Engineer: The target is a DUF2922 domain-containing protein from Clostridia, possibly a single domain of it.

Target sequence: MKVLEMIFTNQQGKNVTIRVREPKEGLTKAEVDAVMNLIVTKNIFTSNGGDLVAVKGSRIVDRIVTEF

Starting nanobody, numbered sequentially along the chain: QVQLVESGGGLVQPGGSLRLSCVASGFSSDVVMMNWFRQAPGKEREFVAGVIWDDGSTYYADSVKGRFTVSRDDAKNTVYLQMNSLKPEDTGVYYCKRLSFGPLGDLWGQGTQVTVSS

Predicted starting complex, target first:
């Protein structure tokens, strides 16, 4: 199962991660960067530690389980 | 054509309740978040509450914490805003906003009027 993790820094300096499970096939870095920038610049989200002030990074985490 | 349609606004007395709905029509997508904003006369549009679509985590502006609750119905592509203990300062046009990937990823609804007045 793939999970997109979008990582931000809030006003208290803490990391805040927003996740999207099973992101669409062919999702590009440019599409992810555009959304992350909107979240920061348009004040469309506030965390318990205040507004998000910076993009820190993003990654796709793919977990594969093989049972014997 | 993709649209967000808000409903449920109206006139209510202080201390009353309203439930707003926002329905996304003609569309199923990788939604990142759905948010409620409001705009009072003569003021800028401000964040009220929102939900992270993946895990259902909710977030609130300080001014509405404990009084407003966001929820979602994933099967109906609908987000709700339950507003309790309404105050005159909650008066304004309430807008639904959807954030998703792609060119139409930042989409606003038309708004619904909420008026809190004795």

Analyst: The structures here are predicted, and every binding outcome is computed from them rather than measured.

Engineer: If the binder carried D54E, would its binding to the target get stronger?

Analyst: No, it is predicted to weaken. D54, in the binder's CDR2, packs against target R19 and R21, forming both a salt bridge to R21 and a hydrogen bond to its backbone. With glutamate, the binder has no reliable placement. The charge is unchanged, so the extra methylene may upset that polar geometry while adding little packing.

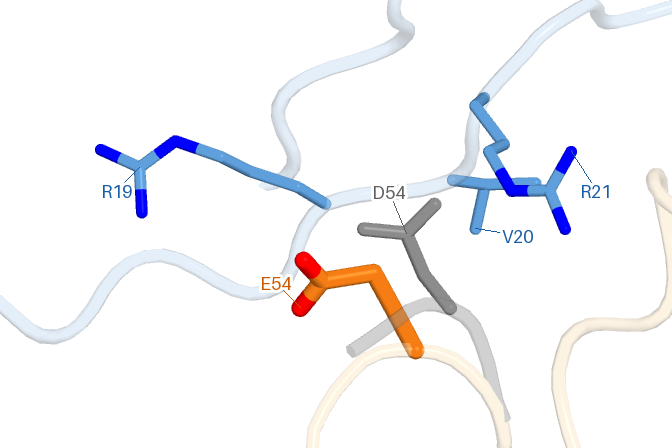
D54E beside target R19, V20 and R21, with the old side chain gray, the new one orange and target residues blue. The close-ups each come from a single predicted structure, whose polar contacts are dashed; the text follows the consensus of the predictions, so the two can differ.

Engineer: Would you expect N35S to help the binder engage the target?

Analyst: No, it should hinder engagement. Binder N35, in CDR1, only grazes target I44, yet shortening it to serine leaves the predicted complex uncertain. So light a contact doesn't explain the loss.

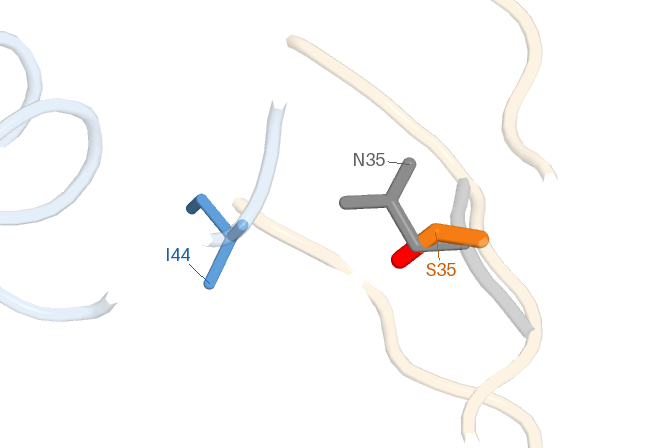
N35S near target I44, with the variant overlaid on the earlier design's pose.

Engineer: Were the binder to carry V32L, how would it fare against the starting design?

Analyst: Likely far worse. The binder's V32, also in CDR1, rests on target M6 and V20, both in strands. With leucine, no convincing arrangement emerges. Both side chains are hydrophobic, so I suspect the spot suits valine's compact shape and has little room for a longer branch.

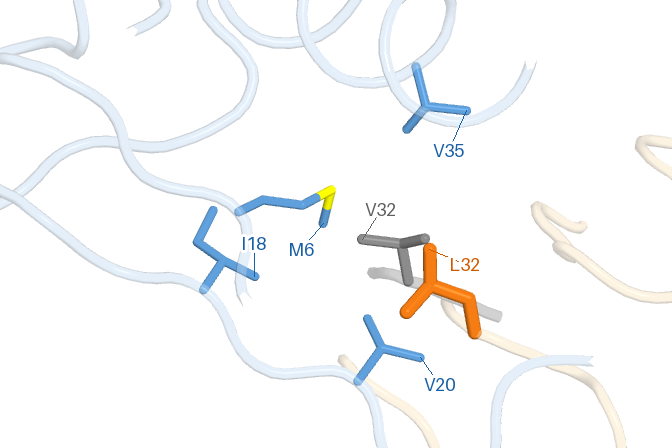
V32L among target M6, I18, V20 and V35.

Engineer: Would D54Q strengthen binding?

Analyst: No, predicted binding weakens, and the binder's position becomes unclear. Glutamine can hydrogen-bond, but it cannot reproduce aspartate's salt bridge to target R21. Like glutamate, it may give up a short, well-placed polar group without offering much in return.

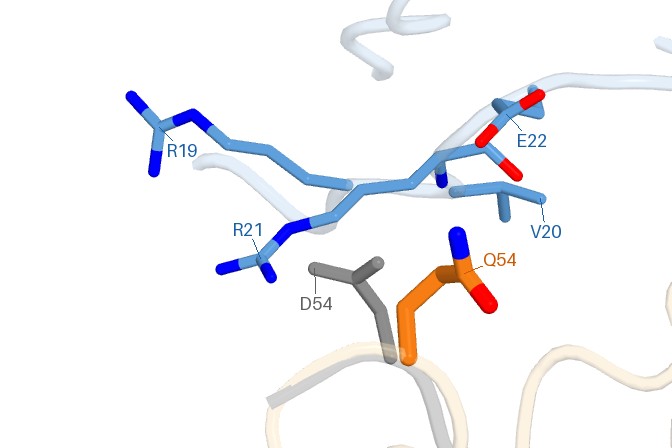
D54Q near target R19, V20, R21 and E22, superimposed on the earlier design's pose.

Engineer: Would you expect V32L and F101Y together to help?

Analyst: No, they should hinder engagement severely, and the model offers no dependable complex. F101, in the binder's CDR3, sits among target L4, V20, L27, V32 and V35, where a hydroxyl could be costly to bury. But V32L alone already causes a large drop, so this variant cannot tell us what tyrosine does. The starting design remains the current lead.

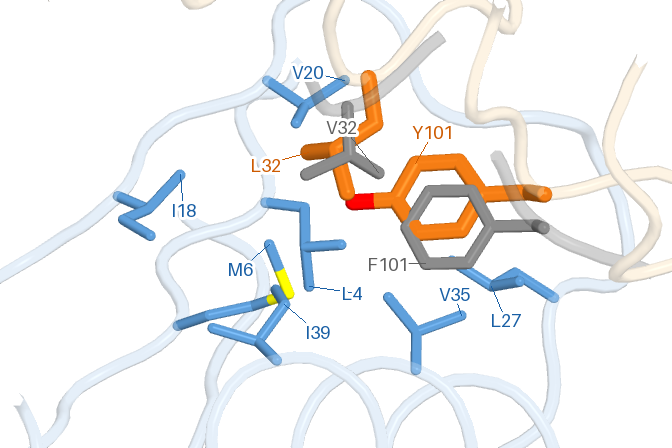
F101Y and V32L with target L4, M6, I18, V20, L27, V35 and I39.

Engineer: How would a binder with I52L and G102E compare?

Analyst: Likely better, and both edits go into the current lead. In CDR2, leucine packs on target I18 and F45, just as isoleucine does. In CDR3, G102 brushes target E31, whereas glutamate has no consistent partner. Elsewhere, binder D30 picks up target P23. These contacts don't clearly explain the gain, and neither edit can take the credit alone.

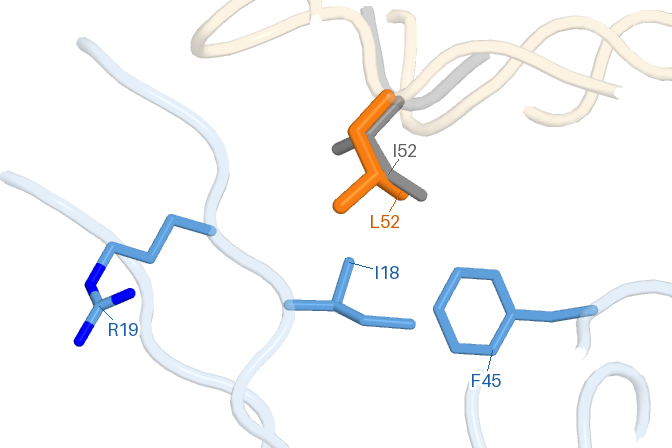
I52L beside target I18, R19 and F45.

Engineer: If that lead carried D54I and L99F, would binding get stronger?

Analyst: No, it is predicted to weaken sharply, with no trustworthy binding mode. Isoleucine removes the charge that pairs with target R21. L99, in CDR3, lies against V35, L38 and I39 of the target's helix, where a rigid ring may fit poorly. Either edit, or both, could be responsible.

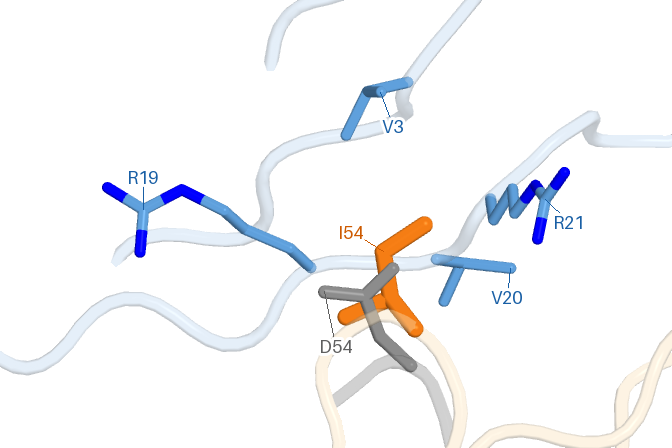
D54I next to target V3, R19, V20 and R21.

Engineer: Would you expect D54Y to help?

Analyst: Yes, it should help, and it joins the current lead. Tyrosine gives up the salt bridge but keeps the packing on target R19 and R21, adds V3 and V20, and makes a backbone hydrogen bond to R21. Binder D30 loses target P23. My reading is that a broad ring lying against the strand and its long arginine side chains is worth more than the charge pair.

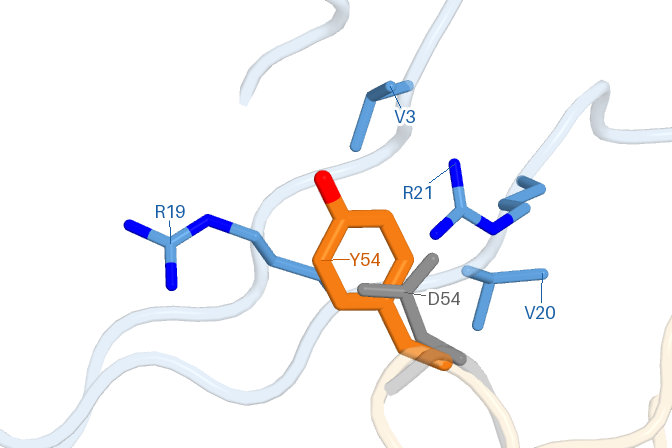
D54Y against target V3, R19, V20 and R21.

Engineer: Were the binder to carry L52I, restoring the original residue, how would it fare?

Analyst: Likely better than the current lead, so it is kept. Position 52 touches target I18 and F45 either way, and the differences appear elsewhere. Binder E102 forms a salt bridge with target K24, binder L104 meets target E31, and binder D30 regains target P23. Meanwhile, binder M33 loses target F45, and framework residues F37 and F47 lose target I44.

Isoleucine's branching may seat the binder a little differently. The result also hints that G102E drove the earlier paired gain, though that edit is not isolated. The current lead now carries just D54Y and G102E.

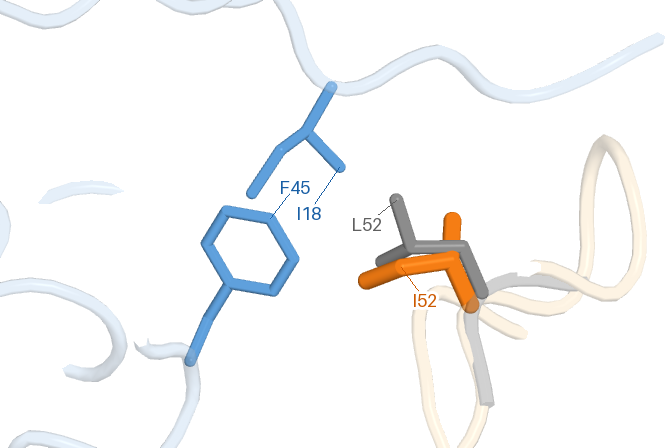
L52I alongside target I18 and F45.

Engineer: If the binder carried Y54E, would it bind more strongly?

Analyst: No, the prediction is much weaker binding. Glutamate still touches target R19, V20 and R21, but loses V3 and the backbone hydrogen bond, and forms no salt bridge. Despite some new packing elsewhere, the binder also loses E102's salt bridge to target K24 and N35's hydrogen bond to the target's I44 backbone. Nearby arginines are apparently not enough to make an acid a good choice.

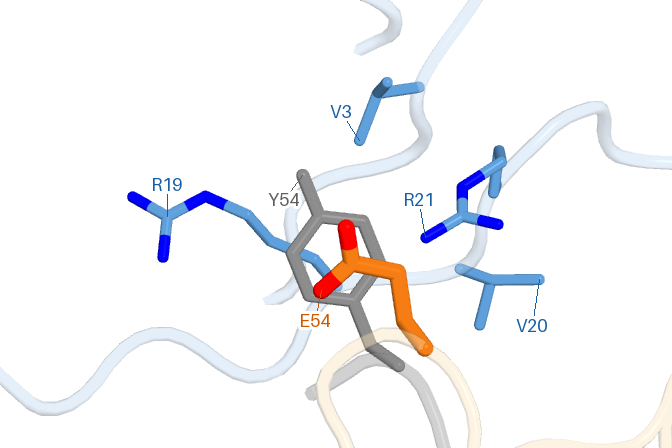
Y54E with target V3, R19, V20 and R21.

Engineer: Would you expect Y59D with D106G to help?

Analyst: No, the pair should hinder engagement. Y59, in CDR2, packs on target F45; aspartate keeps that contact and adds T46. Binder D106, in CDR3, just skims target L38 and K42, and glycine makes no lasting contact. A small charged group is plausibly a poorer neighbor for phenylalanine than a ring is, but glycine could also loosen the loop, and the effects can't be separated.

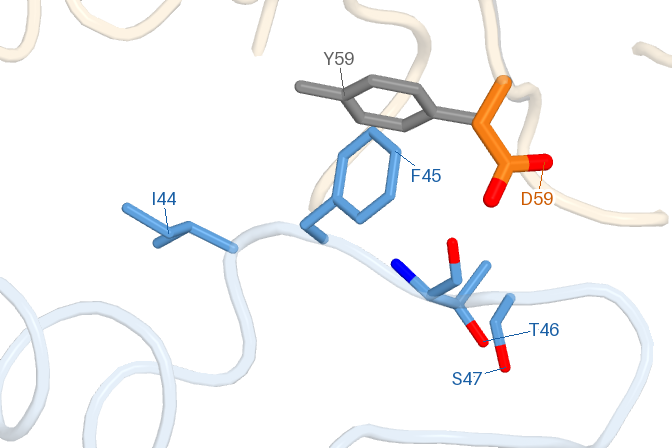
Y59D near target I44, F45, T46 and S47.

Engineer: How would L99F with S100N fare against the current lead?

Analyst: Likely far worse. Leucine packs on target V35 and I39, while phenylalanine contacts L38 and I44 instead. Binder position 100 hardly reaches target V35 as either serine or asparagine. The shift suggests that the ring doesn't fit leucine's place on the helix. Both variants containing L99F fare badly, though each includes another edit.

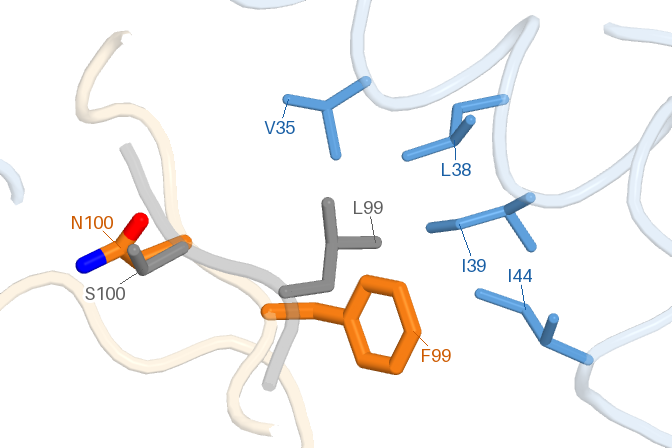
L99F and S100N by target V35, L38, I39 and I44.

Engineer: Would Y54F make binding stronger?

Analyst: No, predicted binding stays about the same, and the current lead keeps tyrosine. Phenylalanine preserves the packing on target V3, R19, V20 and R21, along with the backbone hydrogen bond, while contacts around target I44 reshuffle. The ring seems to do the work at 54, with little need for the hydroxyl.

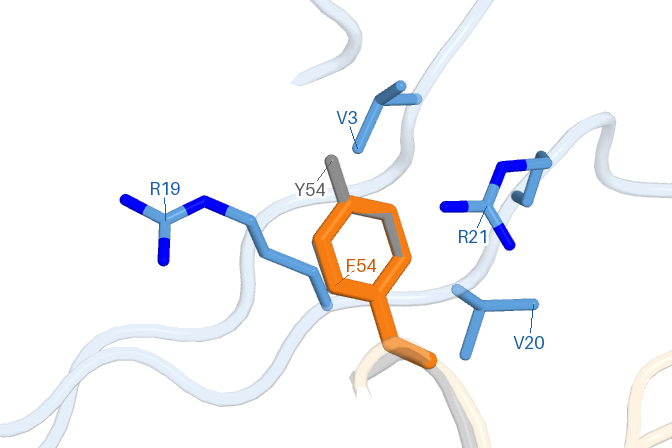
Y54F against target V3, R19, V20 and R21.

Engineer: Would you expect Y54D and F101L together to help?

Analyst: No, they should hinder engagement greatly. Aspartate recovers the salt bridge to target R21 but loses V3, V20 and the backbone hydrogen bond. In the current lead, F101 touches target L4, M6, L27, E31, V32 and V35. Leucine keeps L4, L27 and V35 and adds V20, but drops the rest. The earlier D54Y result suggests that reversing it accounts for some of the loss, so leucine's share is uncertain.

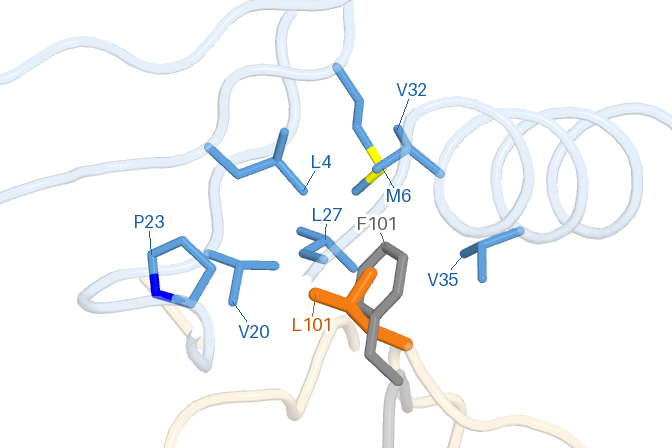
F101L among target L4, M6, V20, P23, L27, V32 and V35.

Engineer: Were the binder to carry F101V alone, how would it fare?

Analyst: Likely worse than the current lead. Of phenylalanine's partners, valine reaches only target V35. Binder L104 gains target A34 and V35, apparently without making up the difference. Valine is hydrophobic but seems too small to span the pocket between the target's strands and helix.

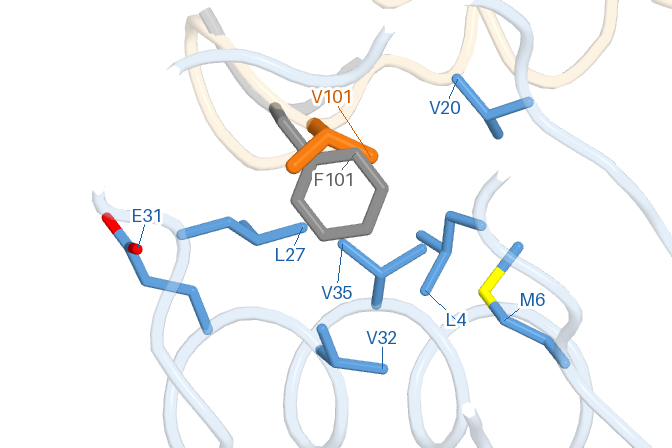
F101V with target L4, M6, V20, L27, E31, V32 and V35.

Engineer: If the binder carried D30Y, would binding get stronger?

Analyst: No, it is expected to stay about the same, so aspartate remains. D30, in CDR1, packs on target loop residues P23 and K24 and hydrogen-bonds to the K24 backbone. Tyrosine keeps the packing and loses the bond, while binder M33 gains target F45. Either that bond contributes little or the packing makes up for it.

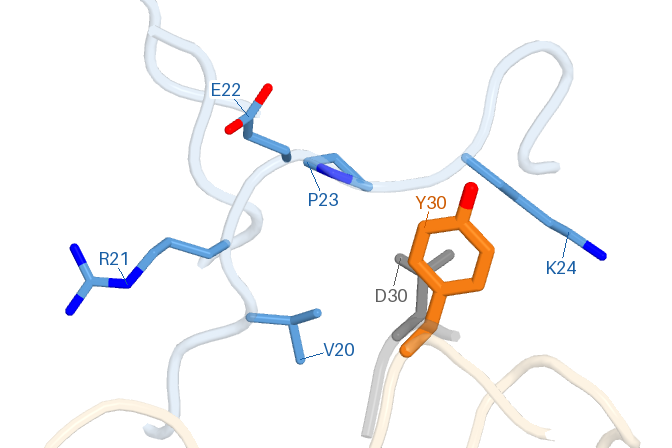
D30Y near target V20, R21, E22, P23 and K24.

Engineer: Would you expect Y54H with F101R to help?

Analyst: No, engagement should suffer badly, and the predicted placement becomes unreliable. Histidine offers a smaller, more polar ring to the strand around target R21, while arginine brings a charge to the largely hydrophobic pocket at target L4, M6 and L27. Burying that charge is a plausible culprit, but this variant doesn't isolate it.

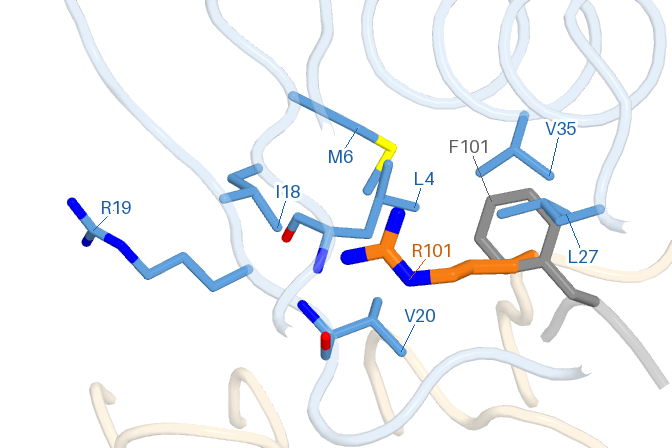
F101R near target L4, M6, I18, R19, V20, L27 and V35, overlaid on the earlier design's pose.

Engineer: Which design comes out best overall?

Analyst: The one carrying D54Y and G102E, with isoleucine restored at 52. It is predicted to bind far better than the starting design, and its modelled interface is confident.

Final sequence: QVQLVESGGGLVQPGGSLRLSCVASGFSSDVVMMNWFRQAPGKEREFVAGVIWYDGSTYYADSVKGRFTVSRDDAKNTVYLQMNSLKPEDTGVYYCKRLSFEPLGDLWGQGTQVTVSS

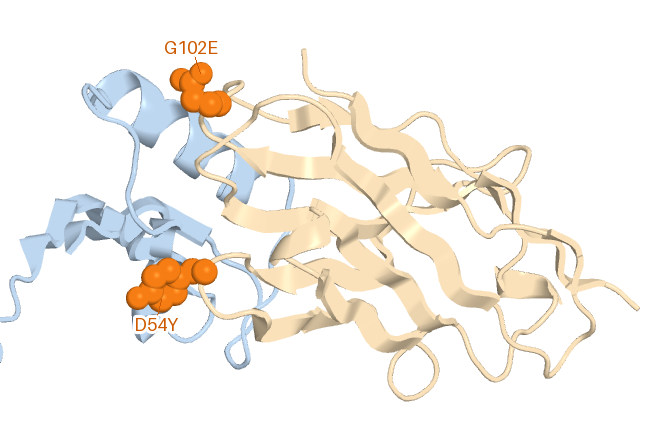
The whole final complex, with the target pale blue, the binder pale orange and side chains that differ from the start shown as orange spheres.

Engineer: What does this target want from a binder?

Analyst: The predictions favor two aromatic anchors: tyrosine or phenylalanine at binder position 54, against target V3 and R19 to R21, and phenylalanine at 101, filling the pocket between strands and helix. Around them, they favor a compact valine at 32 on target M6, and isoleucine at 52 on target I18 and F45. Binder L99 on target V35 and I39, and Y59 on target F45, also look worth keeping, although that evidence comes from paired edits.

The favored design's polar contacts include binder N35 to the target's I44 backbone and binder E102 to target K24. Binder position 30 accepts aspartate or tyrosine.

The clearest things to avoid in the binder are glutamate or glutamine at 54, leucine at 32, serine at 35 and a side chain as small as valine at 101. A ring at 99 and a charge at 101 are also suspect. Overall, the predictions favor well-fitted packing, even where a salt bridge is on offer.